The target was the NIF system FeS cluster assembly NifU N-terminal domain-containing protein from Chloroflexota.

Target sequence: MYSRDVAEHFVNPRNVGTIENADGFGKASGGIRCPEDMAYVWIRVDDDRIVEITHKTLGCPVAIAASSMTCVMAENKTLEEAEGITQVLVIEALGGVPEAKADSIVAVEALRQAIADYRERGGQRSGGEV

Starting nanobody binder, numbered sequentially along the chain: QVQLQESGGGLVQPGGSLRLSCAASGSIISDFTVGWYRQAPGKQRELVAAILSEGRIFYADSVKGRFTISRDNAKNTVYLQMNSLKPEDTAVYYCTAYDRGTFKTYWGQGTQVTVSS

The two are predicted to dock like this:
Amino acid sequence: MYSRDVAEHFVNPRNVGTIENADGFGKASGGIRCPEDMAYVWIRVDDDRIVEITHKTLGCPVAIAASSMTCVMAENKTLEEAEGITQVLVIEALGGVPEAKADSIVAVEALRQAIADYRERGGQRSGGEV
Amino acid sequence: QVQLQESGGGLVQPGGSLRLSCAASGSIISDFTVGWYRQAPGKQRELVAAILSEGRIFYADSVKGRFTISRDNAKNTVYLQMNSLKPEDTAVYYCTAYDRGTFKTYWGQGTQVTVSS
């Protein structure tokens, strides 16, 4: 049984796609209960703010809906604000998820990896980091 | 190339019924999550019903018990049976399909439903 917001975000996921020459990229998989769930997140950053964010998510309806909501919540946020997005906040924004599906909220970690990737590049091209 | 074609809209009196159809071409509709949205003038688009590829169904509270979504795989078509229609159901109804394999969303052009005396 899905909440209205889970169903809406699974039927019509937001921000699906990639970003050519993204400023940051991250990926994360689900835990032991949801190992087949996988989220990929791309970000474009301008002036310390996420100006574009996309995802591709493989997995159950909850995984896809959570990635959709995570991207909506992160869009136009500063990197610090985006790092404040937690699995609990995404679950609340979706109106709840079944407890067995809490491990499906994989895009939050993927986003954090994308931000970390951007910061490791130091605002520089990735070729300068070996 | 996936295309969605809606049909079955029209003018109906309160308490009446309509059946909307969303026929797919270019791919197998049973592989998609299919949703029906509606949008009344001046209002935001809202999800009314959905059928997931694995068969689970969602209904908005405003239509539970009156609307039924179903899928006919042989005809590659999803239906929305709308019973006990009310003036508040007046809207353009859109069929959508999300393909998890290609990460693409498809929308139909919409069909008008008008519930009026």

All structures and outcomes described here were computed, so statements about binding are predictions rather than measurements.

## Step 1: R56M, Y98F and F103M

In the starting binder, Arg56 of CDR2 lay against target Tyr2 and hydrogen-bonded to it. In CDR3, Tyr98 touched target Pro13 and Ile64, while Phe103 covered target Val16, Lys56, Thr57 and Leu58. Mutating all three was predicted to be deleterious, and the starting design remained the incumbent, the best so far. The variant could not be placed reliably on the target, so the loss could not be traced to any one contact.

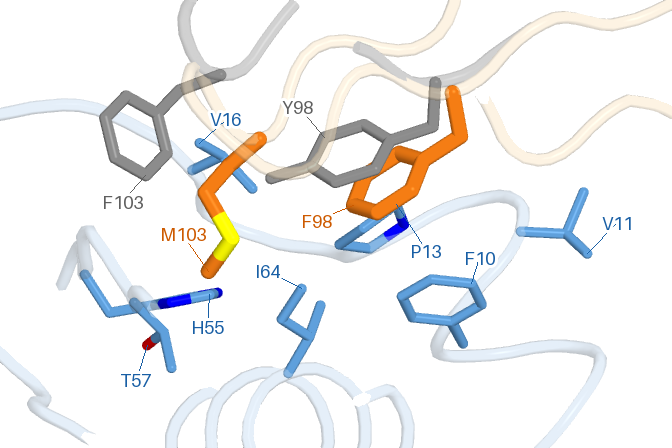
F103M and Y98F are overlaid on the earlier pose, with old side chains gray, new ones orange and target residues, including Pro13, Val16 and Ile64, blue. These views use one predicted model apiece and draw its polar contacts as dashes; the discussion ignores those that don't recur across predictions.

## Step 2: G35M, F58M and T96A

Binder Gly35 and Thr96 only grazed target Val11, whereas Phe58 rested on target Arg4 and Ala7. The triple mutant came out behind in the prediction and was dropped. Its binding geometry was uncertain. Crowding at position 35 or loss of the flat ring at 58 may have contributed, but neither was tested alone.

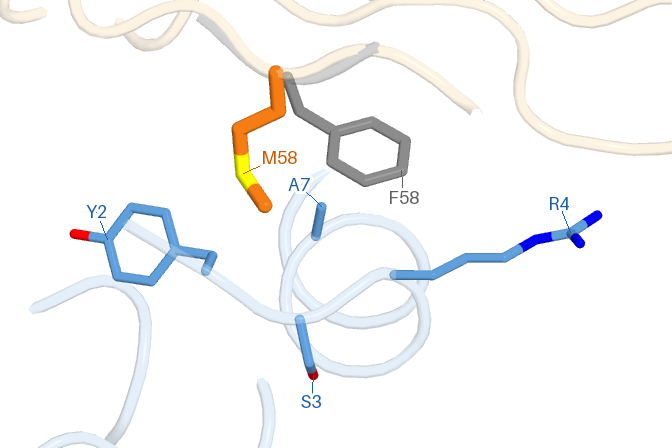
F58M is overlaid on the earlier pose beside target Tyr2, Ser3, Arg4 and Ala7.

## Step 3: G35S, F58L and Y98I

Serine replaced binder Gly35, next to target Val11, and branched aliphatic side chains replaced two rings: Phe58, on target Arg4 and Ala7, and Tyr98, on target Pro13 and Ile64. The prediction put this variant behind the incumbent. No dependable pose emerged. Leucine and isoleucine are hydrophobic but lack the broad face of an aromatic ring, which may have mattered here.

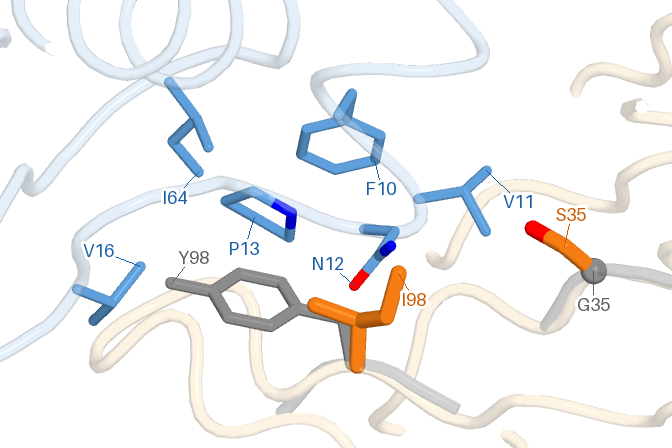
Y98I and G35S are overlaid on the earlier pose near target Val11, Pro13 and Ile64.

## Step 4: G35S

The mutation of binder Gly35, at the edge of target Val11, was next made alone. It was predicted to be deleterious, and glycine stayed. The model left the serine's contacts unresolved. Since every variant with a side chain here had lost ground, the position may have had little room to spare, or may have needed the backbone freedom of glycine.

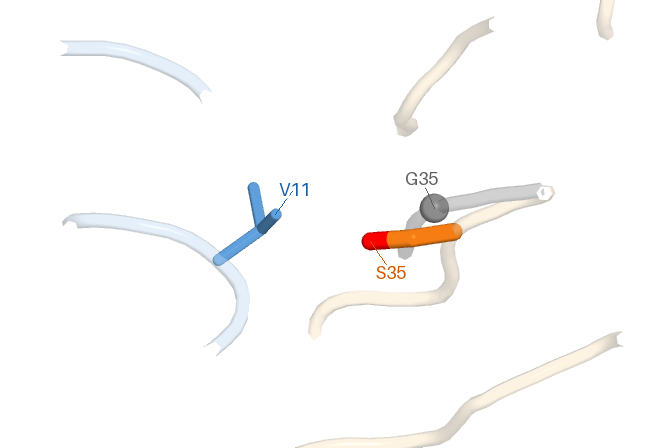
G35S is shown beside target Val11.

## Step 5: T33W, E54Y, R100D and F103E

Binder Thr33 sat on target Phe10 and Val11, and Glu54 had no regular partner. Binder Arg100 touched target Ile64 and hydrogen-bonded to the backbone of Gly59, while Phe103 occupied the target's Val16 and Leu58 patch. Together the four mutations came out behind in the prediction and were discarded. With no trustworthy pose, the cause stayed open, although placing two carboxylates near largely nonpolar surfaces would be expected to carry a desolvation cost.

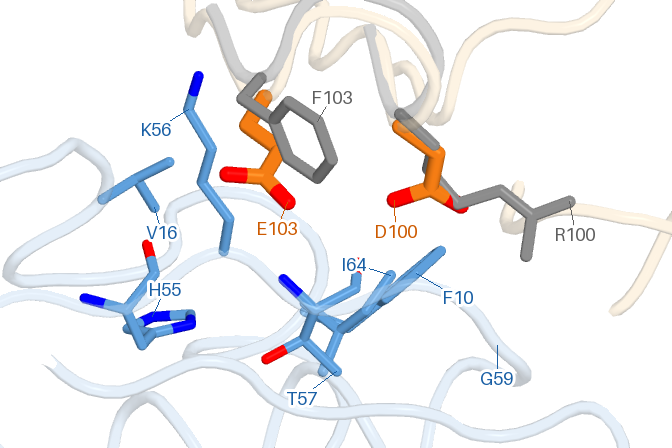
F103E and R100D are overlaid on the earlier pose near target Val16, Lys56, Gly59 and Ile64.

## Step 6: Y98V

Binder Tyr98, which spanned target Pro13 and Ile64, was shortened to valine. This single mutation was predicted to be deleterious, leaving the incumbent in place. The new contacts could not be assigned. Aromatic rings stack well against proline, and valine probably offered neither the face nor the reach for that interaction.

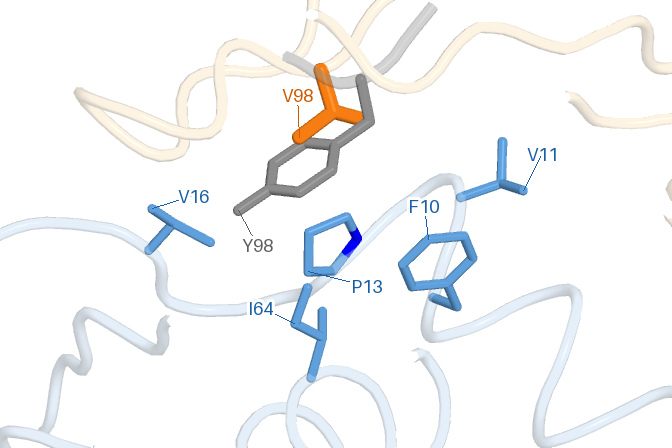
Y98V is shown with target Phe10, Val11, Pro13, Val16 and Ile64.

## Step 7: R56D

This mutation reversed the charge at binder position 56, where arginine had both packed against target Tyr2 and hydrogen-bonded to it. The variant came out far ahead in the prediction and became the incumbent.

Asp56 kept a hydrogen bond to target Tyr2 but gave up the packing, so the contacts alone did not explain the gain. Electrostatics offered one possible reason. The target's amino terminus and Arg4 flank Tyr2 in sequence, and a short acidic side chain may have suited that neighbourhood better than a long, flexible cation.

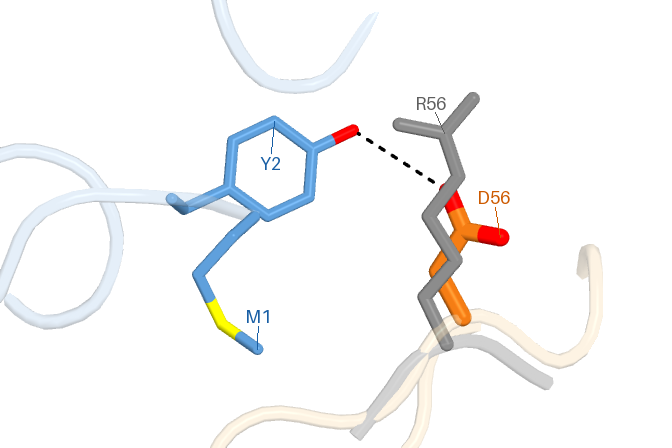
R56D is shown beside target Met1 and Tyr2.

## Step 8: L52M, E54F and F58H

Three CDR2 residues changed together. Leu52 had lain against target Phe10 and Pro61, Glu54 had brushed that same proline, and Phe58 had covered target Arg4 and Ala7. The combination was predicted to be strongly deleterious and was not kept. It gave no well-defined complex. A more flexible chain at 52 and a smaller, more polar ring at 58 might have loosened the packing, but their effects could not be separated from that of E54F.

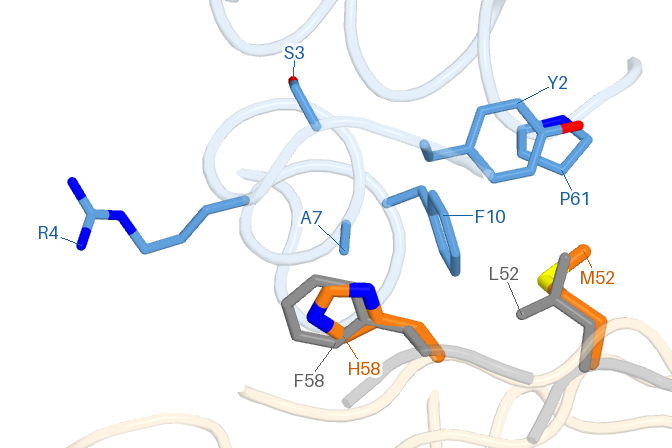
F58H and L52M are shown with target Arg4, Ala7, Phe10 and Pro61.

## Step 9: T33P, S53T and G101R

Of these binder residues, only Thr33 had steady partners, target Phe10 and Val11. The three mutations were predicted to be beneficial as a set, and all passed into the new incumbent.

Pro33 retained target Phe10, Thr53 reached target Phe10 and Pro61, and Arg101 made no lasting contact. Their neighbours also adjusted. Binder Leu52 exchanged target Pro61 for Ala7, Leu47 gained target Glu8, Arg100 gained target Phe10, and Tyr98 lost target Ile64. The added methyl group of threonine and the rigidity of proline may have improved the fit around target Phe10, though no single mutation could be credited.

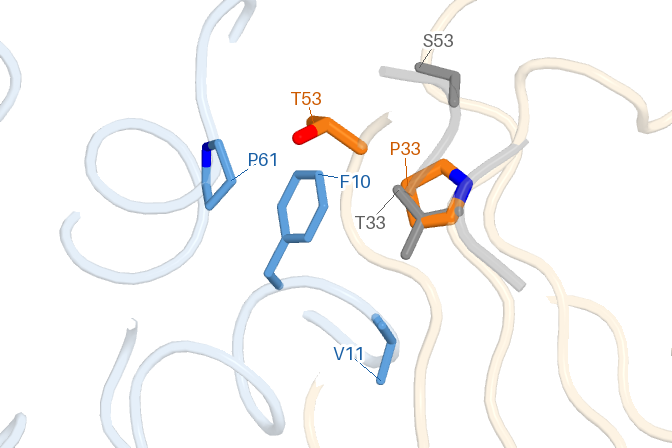
T33P and S53T are shown with target Phe10, Val11 and Pro61.

## Step 10: I28S, G55V, R100T and T105G

Binder Ile28 and Gly55 had no consistent contact with the target. Arg100 lay on target Phe10 and Ile64 and hydrogen-bonded to the Gly59 backbone, while binder Thr105 skimmed target Val11, Asn12 and Pro13. The variant came out ahead in the prediction, and all four mutations were carried forward.

Thr100 touched only target Ile64, and the other new residues had no steady partners. The design thus improved despite losing a hydrogen bond, a result the contacts did not account for. Smaller side chains may have let CDR3 settle more easily, but indirect effects from positions 28 and 55 were also possible.

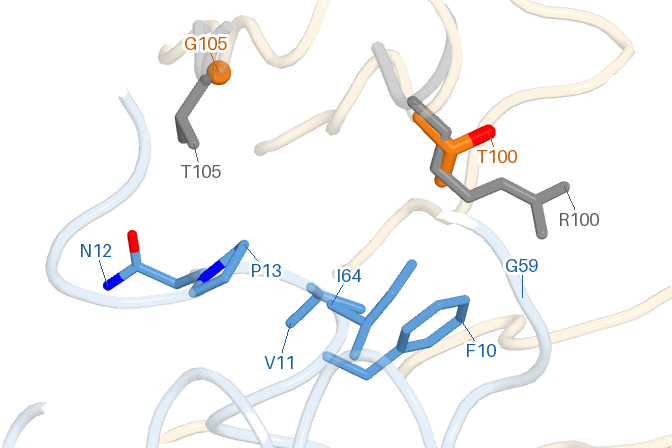
R100T and T105G are shown near target Phe10, Asn12, Gly59 and Ile64.

## Step 11: L52Y, T53L, Y98M and F103E

In the incumbent, Leu52 touched target Tyr2, Ala7 and Phe10, and Thr53 met target Pro61. Binder Tyr98 rested on target Val11 and Pro13, and Phe103 still covered target Val16 and Lys56 through Leu58. Replacing all four left the variant far behind in the prediction.

Tyr52 contacted target Phe10 and Pro61, Leu53 disengaged, and Met98 lay on target Phe10, Pro13 and Ile64. Glu103 kept target Val16 and Thr57 and hydrogen-bonded to the latter's backbone, but it lost Leu58 and Lys56, forming no salt bridge with the lysine. Binder Trp107 also lost its contact with target Asn12. The new interactions apparently could not repay the packing that was given up.

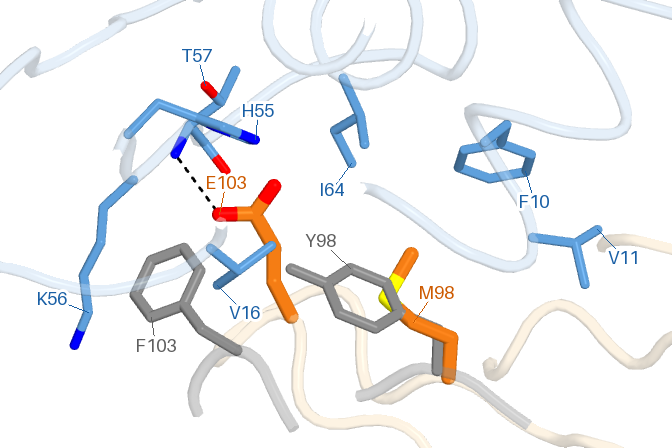
F103E and Y98M are shown with target Phe10, Val16, Lys56, Thr57 and Ile64.

## Step 12: G105S

Binder Gly105, which had no steady partner on the target, became serine. The mutation was predicted to be neutral, and the incumbent was retained. Ser105 likewise found no partner, although binder Tyr98 regained target Ile64. Unlike position 35, this site seemed able to accept a small side chain without cost.

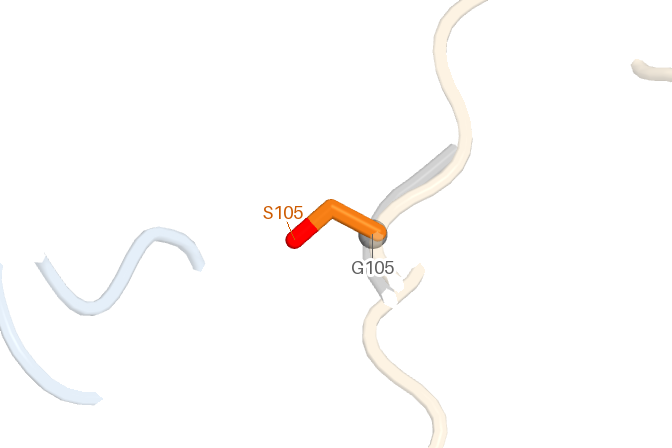
G105S is shown with no target residue close enough to be drawn.

## Step 13: T53V, D56L and Y98W

Binder Thr53, on target Pro61, and Asp56, by now packed against target Tyr2, were exchanged for nonpolar residues of similar shape. Binder Tyr98, on target Val11 and Pro13, received a larger ring. The predicted effect was strongly deleterious, and the incumbent stood.

Val53 lost hold of the target, and Leu56 only grazed target Met1. Trp98 kept target Pro13 but traded Val11 for Val16. Elsewhere, binder Leu52, Phe58 and Trp107 lost target Tyr2, Ser3 and Asn12, respectively. Such scattered losses suggested a shift of the whole interface, perhaps caused by the bulky indole or by the removal of polar groups from CDR2.

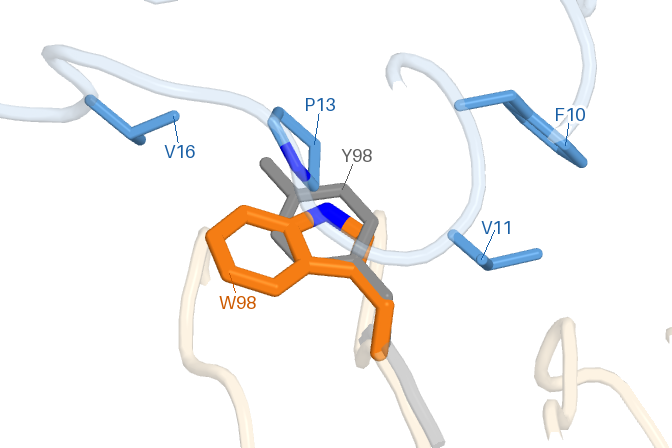
Y98W is shown with target Phe10, Val11, Pro13 and Val16.

## Step 14: D56F, I57L, F58Y and Y98H

Three adjacent binder residues faced the start of the target chain: Asp56 at target Tyr2, Ile57 marginally at target Met1, and Phe58 at target Ser3, Arg4 and Ala7. They were mutated along with Tyr98, the partner of target Val11 and Pro13. This variant came out behind in the prediction and was set aside.

Phe56 still lay on target Tyr2, but Leu57 made no steady contact, Tyr58 lost target Ser3, and His98 kept only target Pro13. The binder's framework residues Tyr37 and Leu47 also came away from target Val11. Uncovering that hydrophobic side chain was a plausible cost, whichever mutation brought it about.

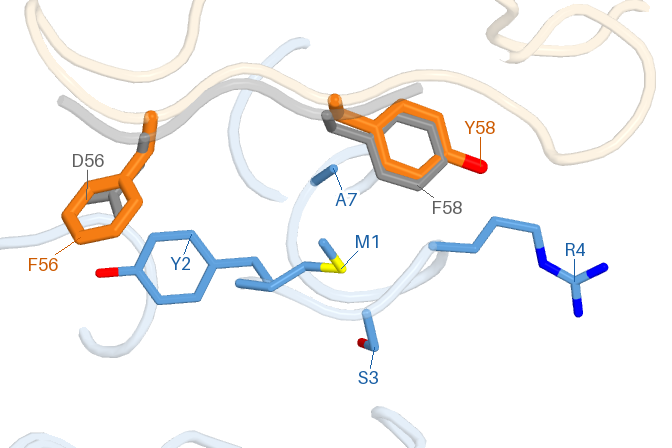
F58Y and D56F are shown with target Met1, Tyr2, Ser3, Arg4 and Ala7.

## Step 15: L52V

Binder Leu52, which bridged target Tyr2, Ala7 and Phe10, was shortened by one carbon. The mutation was predicted to be deleterious, so leucine stayed. Val52 reached only target Phe10, and binder Thr53 lost target Pro61. Binder Pro33 picked up target Val11 and Tyr98 picked up target Ile64, evidently without making up the difference. The length and shape of leucine probably mattered as well as its hydrophobicity.

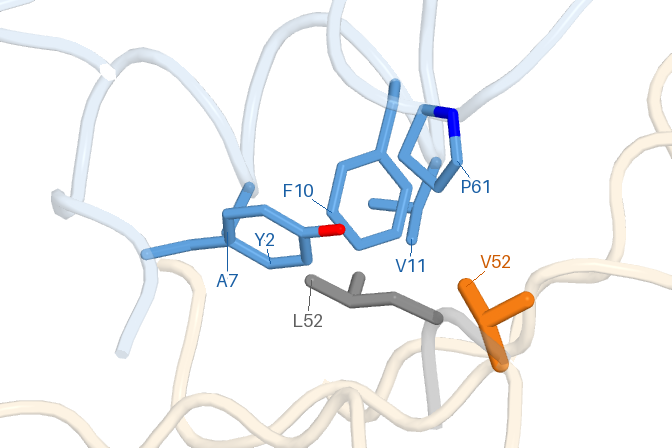
L52V is shown with target Tyr2, Ala7, Phe10, Val11 and Pro61.

## Step 16: F103I

Isoleucine replaced binder Phe103, whose ring extended across target Val16, Lys56, Thr57 and Leu58. In the prediction, the variant fell far behind the incumbent. Ile103 held only target Lys56 and Leu58, while binder Phe58 lost target Ser3 and Thr100 gained target Phe10. Made alone, this mutation suggested that the patch needed the breadth of a ring, consistent with the earlier losses of variants carrying methionine or glutamate here.

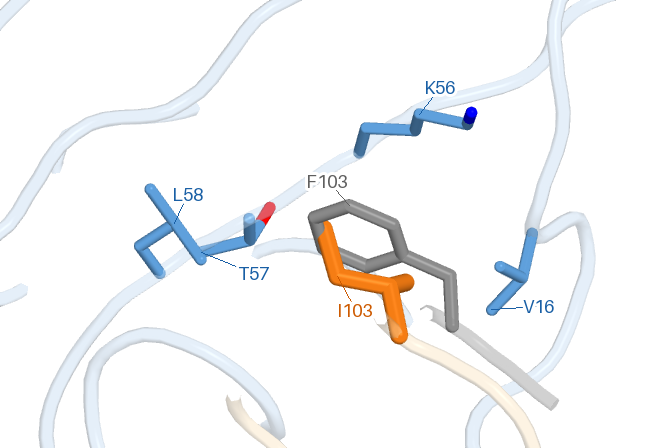
F103I is shown with target Val16, Lys56, Thr57 and Leu58.

## The final design and the target's preferences

The best design was the incumbent from step 10, which came out far ahead of the starting binder in the prediction. It carried I28S, T33P, S53T, G55V, R56D, R100T, G101R and T105G.

Final sequence: QVQLQESGGGLVQPGGSLRLSCAASGSSISDFPVGWYRQAPGKQRELVAAILTEVDIFYADSVKGRFTISRDNAKNTVYLQMNSLKPEDTAVYYCTAYDTRTFKGYWGQGTQVTVSS

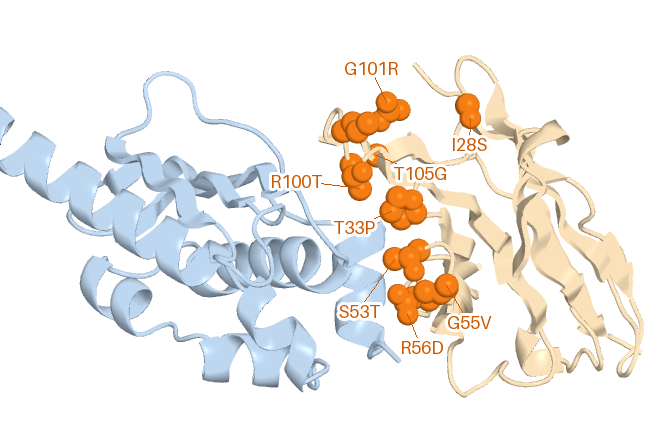
The final complex is shown with the target pale blue, the binder pale orange and the side chains that differ from the start as orange spheres.

The predictions favored a binder with closely fitted nonpolar and aromatic side chains. Single mutations gave the clearest support to phenylalanine at 103, across target Val16 and Lys56 through Leu58, to tyrosine at 98, on target Val11 and Pro13, and to leucine at 52, among target Tyr2, Ala7 and Phe10. Binder Phe58, on target Ser3, Arg4 and Ala7, also appeared worth keeping, though it was only changed in combinations. The framework supplied contacts that were never tested by mutation: Tyr37 hydrogen-bonded to target Glu8, Tyr37 and Leu47 shared target Val11, and Trp107 met target Asn12.

Beside target Tyr2, the predictions strongly favored aspartate over arginine at binder position 56. They also favored sets of mutations that included compact residues, with Pro33 on target Phe10, Thr53 on target Pro61 and Thr100 on target Ile64. They disfavored the side chains tried in place of binder Gly35, a shorter residue at 52, and every variant that replaced Phe58, Tyr98 or Phe103, even when the substitute was itself hydrophobic or made a new hydrogen bond.